# Side-chain preferences of a minibinder against a DUF1934 family protein

A phenylalanine projects from a strand of the target, a DUF1934 family protein from Lactobacillales, and meets helices 3 and 4 of a 74-residue minibinder. Aliphatic side chains extend this nonpolar surface, with charged residues and tyrosines nearby. All structures, and every verdict on whether a mutation helps, harms or preserves binding, are computed rather than measured.

Target sequence: MQLSEKEIEIVAHEAVATSFVIERFDVPEQLSSLMFRLDVSDHPIDIALIYDSQYNLRAELTGISSKKRFIISEDEMIASNGTKVGTIPAGEWLMALQIAGKPQDKHWACRYTIEGFRSDDII

Starting binder sequence: SAELIADVLKKEAEELKKNKDKKSLEKFAKSVAELLESGELSDENLKIFLVENFKSRKEVLSIAVDLLKYIESQ

Folding the sequences together gives this model.
């Protein structure tokens, strides 16, 4: 089931360093896995961190340059590298994204989708 | 007033970086939460402050999440 589909824009404002955003999405009860698709159009994501509704770190990914697909799961056979295996608690989750902006670049865009799967949906 | 706010936050951020403990985080988070609630600190200026005062990109993101956790637990 689709939990979120969004296009976000980050503007490198006044800051000498990189910009970042924190995205929120809701996760319903009874999911066993989440699949993330990130599509970055301008500059790479340096670091992506994903926290569950209990504020546990569930994913740490670096160097996302164009398209990235990964799965957070309670099943270690399904879970992607860079994720922490464990139950999928319901509630509001956080995705923190940081990019390296060049001095002359003022825009960055990322399209993402988040899909949830129940245990009986997994192949 | 703005300079005074920045000086307080810088002092507390330095204490947090030095001590790396829960008490220093809670002190910093409380100051941030109060300034956000009063409107004296904007979300944008908080992001700029974190980027300028913490050295690594991972540290900036982790602190931002820790702040949200504290604020939402109040």
């Amino acid at each position: 089931m689709q939990l979120s589909e969004k296009e976000i824009e980050i503007v490198a404002h006044e800051a000498v360093a990189t910009s970042f955003v924190i995205e929120r999405f809701d996760v319903p009860e009874q999911l066993s896995s989440l699949m993330f698709r990130l599509d970055v159009s301008d500059h790479p994501i340096d670091i992506a961190l994903i926290y569950d509704s209990q504020y546990n770190l569930r994913a740490e990914l670096t160097g996302i340059s164009s398209k990235k697909r990964f799965i957070i799961s309670e099943d270690e056979m399904i879970a992607s590298n860079g994720t922490k295996v464990g139950t999928i608690p319901a509630g509001e989750w956080l995705m923190a994204l940081q990019i390296a902006g060049k001095p002359q670049d003022k825009h960055w865009a990322c399209r993402y989708t988040i899909e949830g799967f129940r245990s009986d949906d997994i192949i | 007033s703005a300079e005074l706010i920045a000086d307080v936050l810088k002092k507390e951020a330095e204490e947090l970086k030095k001590n790396k403990d829960k008490k220093s985080l809670e002190k910093f988070a409380k100051s941030v939460a109060e300034l956000l609630e009063s409107g004296e600190l904007s979300d944008e200026n908080l992001k700029i402050f974190l980027v300028e005062n913490f050295k690594s990109r991972k540290e900036v993101l982790s602190i931002a999440v820790d702040l949200l956790k504290y604020i939402e637990s109040q």

Each trial mutates the parent, meaning the best design up to that point, and is compared with it.

## The middle of helix 4

Trial 1 incorporates L61M, which is predicted to leave affinity essentially unaltered. Binder L61 lies at the centre of the site, among target F20, I47, L49, A96 and Q98. Methionine keeps these neighbours and also reaches target L97. A flexible nonpolar chain of similar size appears to fit without offering an advantage, so leucine stays.

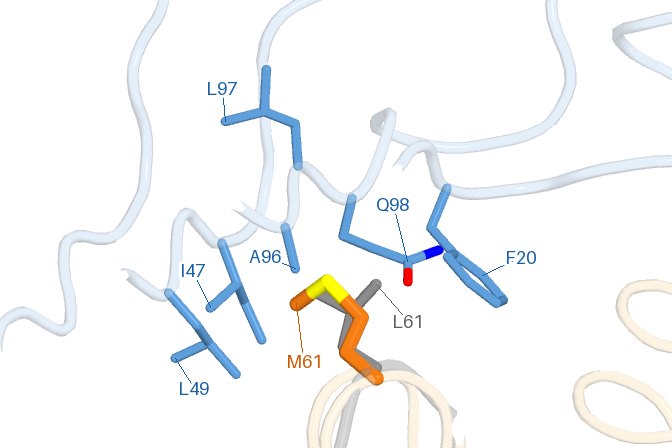
L61M among target F20, I47, L49, A96, L97 and Q98, with the old side chain in gray, the new one in orange and target residues in blue. In every panel, a dashed line is a polar contact in that particular model; a bond that most other predictions lack is treated as absent in the text.

In trial 2, K58R probably improves binding, according to the prediction, and is carried forward. Binder K58 forms a salt bridge with target E60. Arginine preserves it while also lying against target I47 and L49, which suggests that its longer side chain serves both the charge and the adjacent nonpolar surface. Elsewhere, binder V65 gains contact with target Y55, while binder R57 and L61 lose their packing against target D46 and A96, respectively.

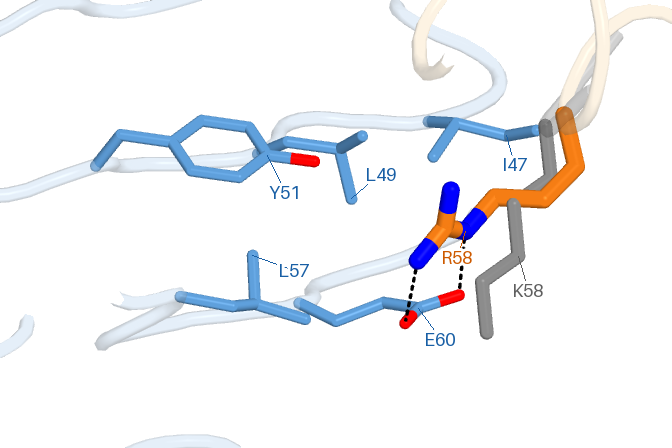
K58R with target I47, L49 and E60.

## The ends of helix 4

Trial 3 introduces E72Y, and the computed consequence for complex formation is a loss. Binder E72, near the C terminus, forms a salt bridge with target R24 and a hydrogen bond with Y55, although it sits close to the like-charged target E92. Tyrosine merely rests against R24, and binder V65 loses contact with Y55. Giving up both polar interactions plausibly outweighs any relief from repulsion, and the parent is retained.

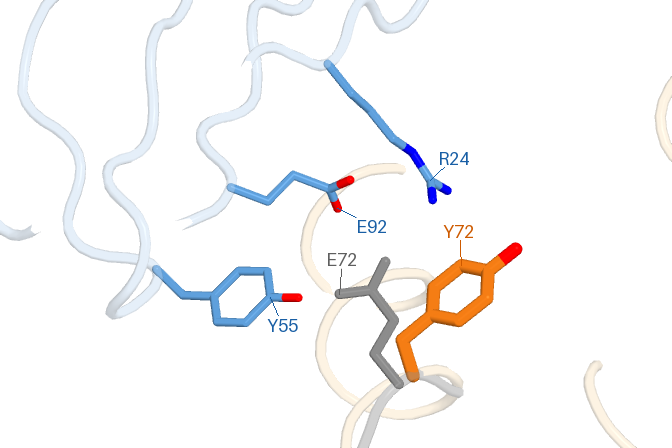
E72Y with target R24, Y55 and E92.

In trial 4, the R57D change does not appreciably alter the binder's modelled affinity. At the other end of the helix, binder R57 pairs with target D46 and touches Q98. Aspartate keeps the Q98 contact but places a negative charge beside D46. Tolerance of this reversal suggests that the salt bridge contributes little overall. The mutation is not adopted.

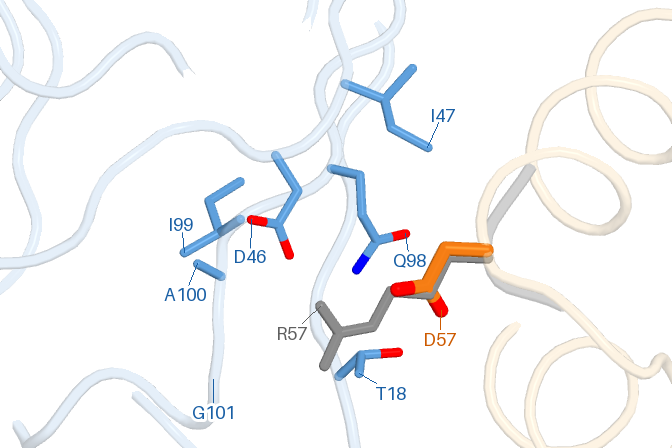
R57D with target D46, Q98 and their neighbours.

Incorporating E72S in trial 5 is expected to leave affinity about the same, and the parent stands. Serine retains glutamate's hydrogen bond to target Y55 but gives up both the attraction to target R24 and the repulsion from E92, effects that may cancel. Binder V65 again loses contact with Y55.

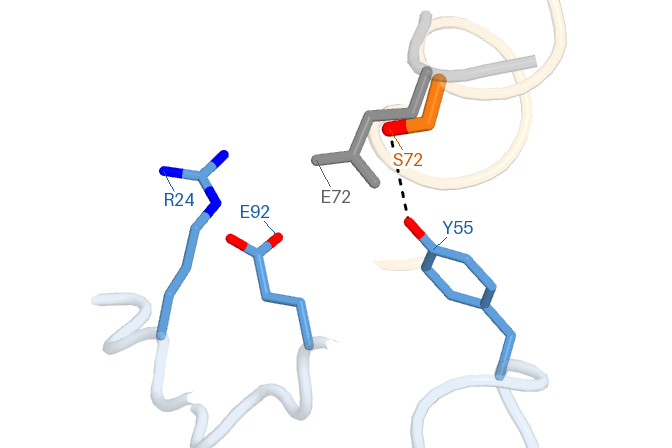
E72S with target R24, Y55 and E92.

In trial 6, E72N is predicted to improve binding and enters the parent. Like serine, asparagine keeps the hydrogen bond to target Y55 and sheds both charge interactions, and binder V65 loses its contact with Y55. The amide may offer better hydrogen-bond geometry, but the contacts alone do not explain its advantage over serine.

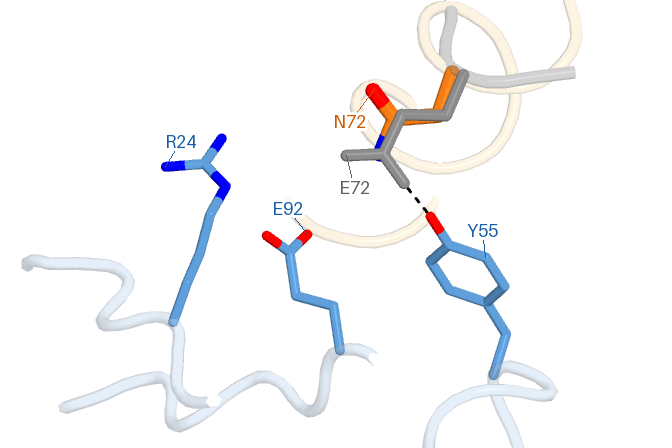
E72N with target R24, Y55 and E92.

## The periphery of the site

Trial 7 introduces E44V, with no clear difference in computed complex formation. Neither glutamate nor valine at this helix 3 position makes a persistent contact with the target, which is consistent with the indifference to its charge. The parent keeps E44.

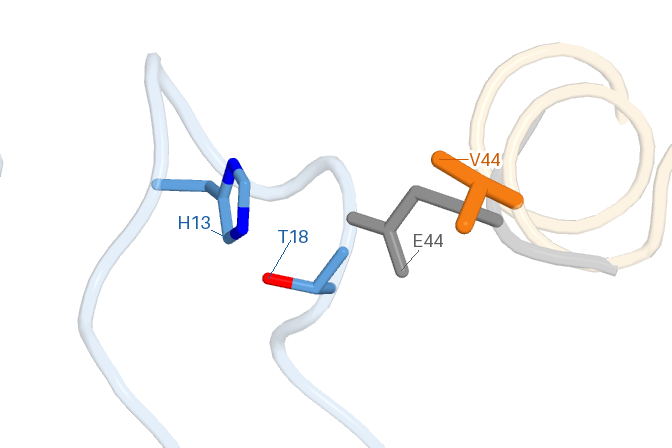
E44V with target H13 and T18.

In trial 8, the L68Q change decreases the binder's predicted affinity and is set aside. Binder L68, on helix 4, leans against target I22. Glutamine trades this contact for a hydrogen bond to target R24 and contact with L94, while binder E44 now meets target H13. The additions apparently fail to compensate for removing a nonpolar partner from I22, perhaps because an amide is costly to shield from water.

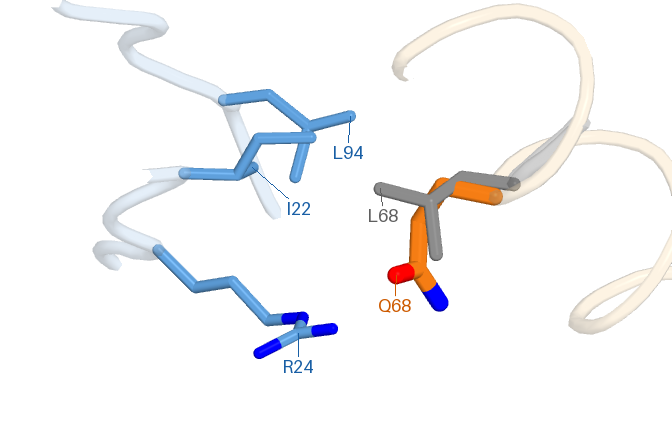
L68Q with target I22, R24 and L94.

Incorporating L68I in trial 9 is expected to boost affinity, and this variant becomes the parent. Isoleucine holds leucine's contact with target I22 and extends to target R24 and L94. Since the two residues are isomers, the benefit likely comes from shape: branching nearer the backbone seems to spread the same nonpolar bulk more effectively across these strands.

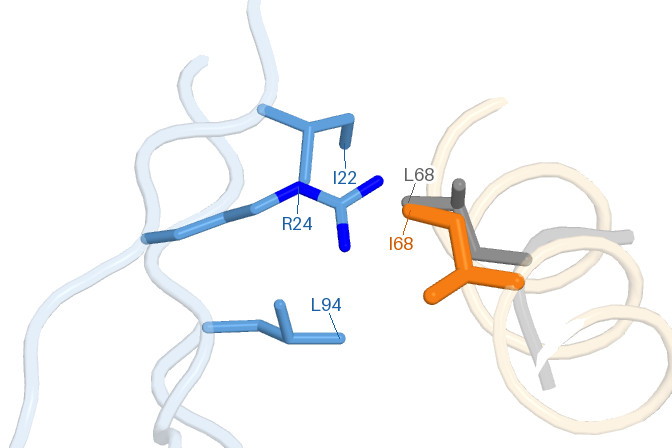
L68I with target I22, R24 and L94.

In trial 10, R57E probably strengthens binding, as modelled, and is carried forward. Glutamate still touches target Q98, but the salt bridge to target D46 gives way to neighbouring negative charges. Aspartate shows the same pattern on an earlier parent without a gain, so these contacts do not account for the improvement. Both trials do suggest that a positive charge is dispensable here.

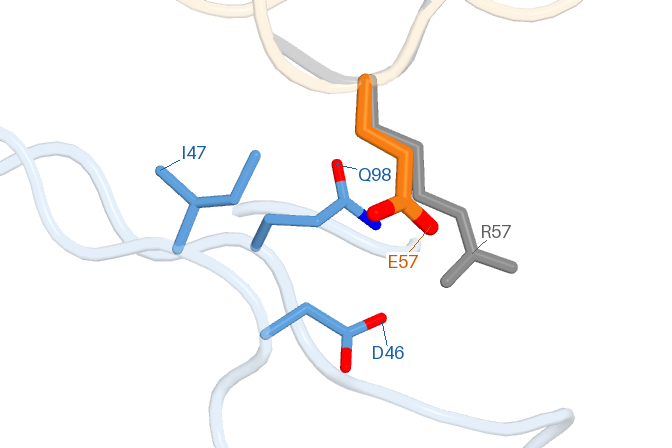
R57E with target D46, I47 and Q98.

## Helices 3 and 4 across the target strands

Trial 11 introduces L50F, and the computed consequence is a large loss in binding. Binder L50, on helix 3, only grazes target F20, as does the phenylalanine replacing it, while binder L61 gains contact with target L97. The interface offers no evident cause. The larger ring may instead disturb the packing of the binder's own helices. Leucine is retained.

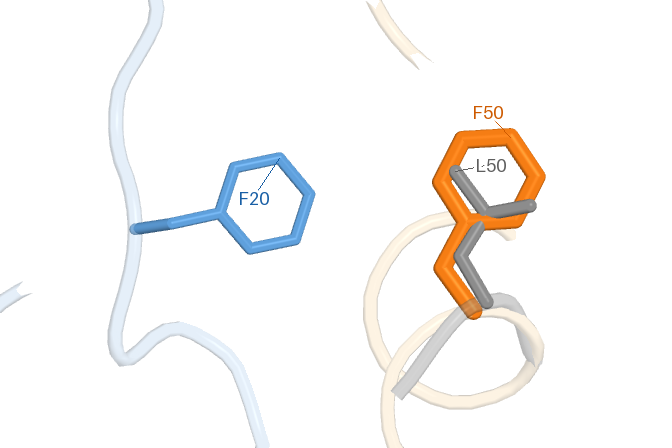
L50F with target F20.

In trial 12, the R58I change sharply decreases the binder's predicted affinity and is not kept. Binder R58 spans target I47, L49 and E60, whereas isoleucine reaches only I47. The shorter, uncharged side chain forfeits both the salt bridge and part of the nonpolar contact, suggesting that hydrophobicity alone is insufficient at this position.

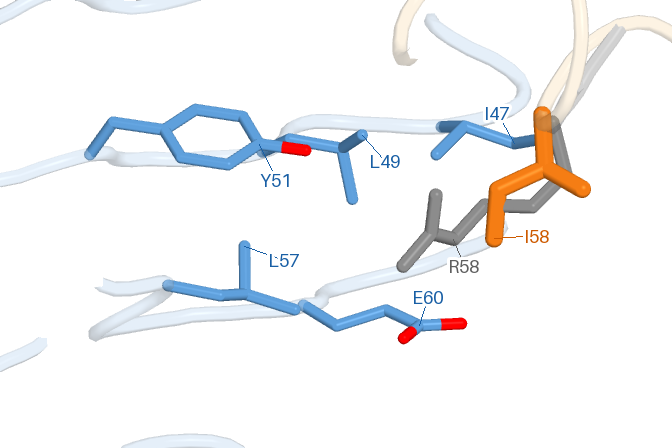
R58I with target I47, L49 and E60.

Incorporating L61W in trial 13 is expected to reduce affinity greatly, and the parent is unchanged. Leucine nestles among target F20, I47, L49, A96 and Q98, but the tryptophan variant cannot be placed reliably on the target, so its contacts are unknown. Given that methionine is tolerated, a reasonable inference is that the rigid indole is too large for this central space.

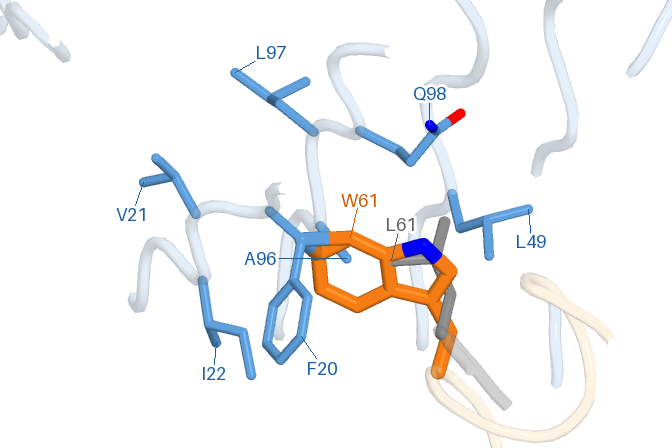
L61W with target F20, L49, A96, Q98 and their neighbours.

In trial 14, K47Y is predicted to impair binding severely, so lysine stays. Binder K47, on helix 3, lies along target T18 and F20 and donates a hydrogen bond to the F20 backbone. Tyrosine still touches F20 but loses that bond and the T18 contact. Binder V51 and L61 newly reach target V16 and L97, respectively, without rescuing the variant. Lysine's slender chain and terminal amine seem better suited to meeting both the ring and the backbone.

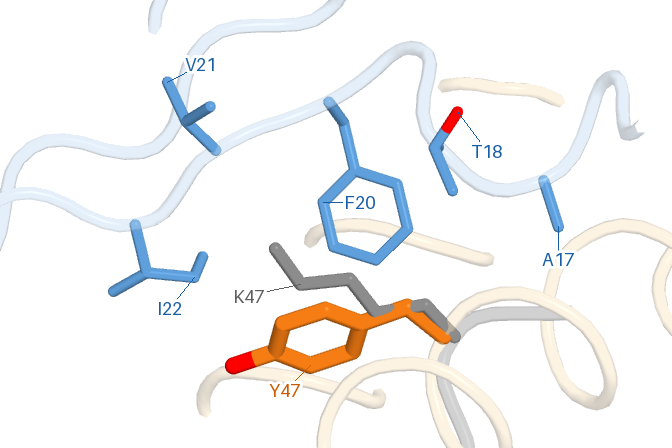
K47Y with target T18, F20 and adjacent residues.

Trial 15 introduces R58V, and the modelled result is a large loss in complex formation. Like isoleucine, valine keeps only target I47, abandoning arginine's contact with target L49 and its salt bridge with E60. Both substitutions remove length and charge together, so the two contributions cannot be separated. Arginine remains in the parent.

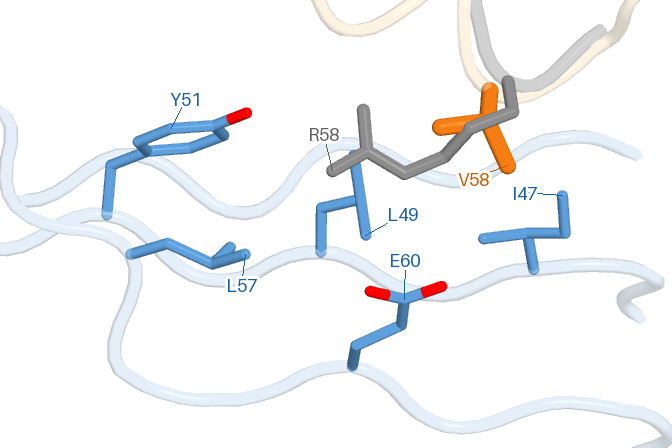
R58V with target I47, L49 and E60.

In trial 16, the I68W change greatly decreases the binder's computed affinity and is discarded. Tryptophan keeps target R24 and L94 and reaches Y55 and E92, but leaves target I22. Binder N72 loses its hydrogen bond to Y55 and binder K47 its contact with target T18, while binder E44 and L61 gain target H13 and L97, respectively. The bulky ring may shift how the binder sits. As with glutamine, a poorer outcome accompanies the loss of I22 despite new contacts.

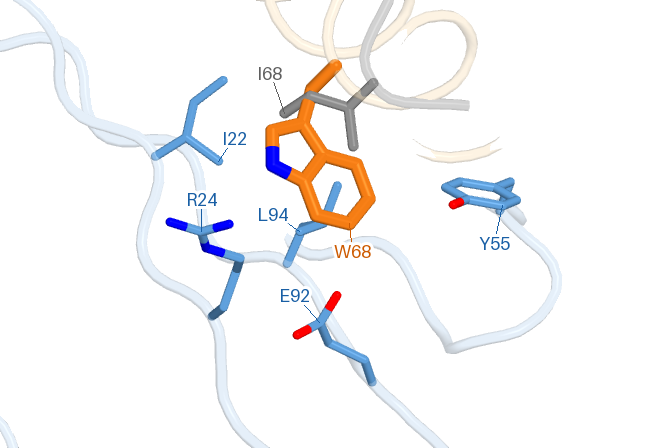
I68W with target I22, R24, Y55, E92 and L94.

## The interface as a whole

The best design in the series is the variant from trial 10, which combines R57E, K58R, L68I and E72N. Its predicted binding is far better than that of the starting design, and its interface is modelled with confidence.

Final binder sequence: SAELIADVLKKEAEELKKNKDKKSLEKFAKSVAELLESGELSDENLKIFLVENFKSEREVLSIAVDLIKYINSQ

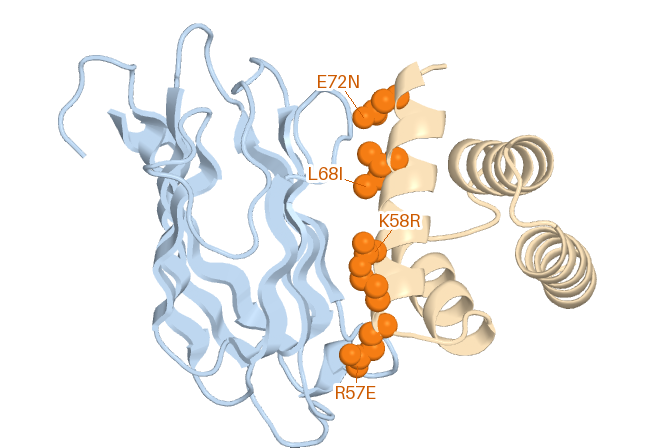
The final complex, with the target in pale blue, the binder in pale orange and side chains that differ from the start as orange spheres.

The predictions favor a binder that covers the target's strands with nonpolar side chains of small to moderate size. Binder V51, V60 and A64 surround target F20, and binder V65 meets target Y51, although these positions are untested. Central position 61 accepts leucine or methionine, while position 68 does best with an isoleucine spanning target I22, R24 and L94.

Around this core, the predictions favor lysine at binder position 47 for the target F20 backbone, arginine at 58 for target I47, L49 and E60, and asparagine at 72 for target Y55. Glutamate is preferred at 57 for reasons the contacts leave open, and salt bridges to target D46 and R24 appear dispensable. The changes to avoid are short aliphatic residues at 58, glutamine at 68, and the aromatic substitutions tried at 47, 50, 61, 68 and 72, all of which lower predicted affinity.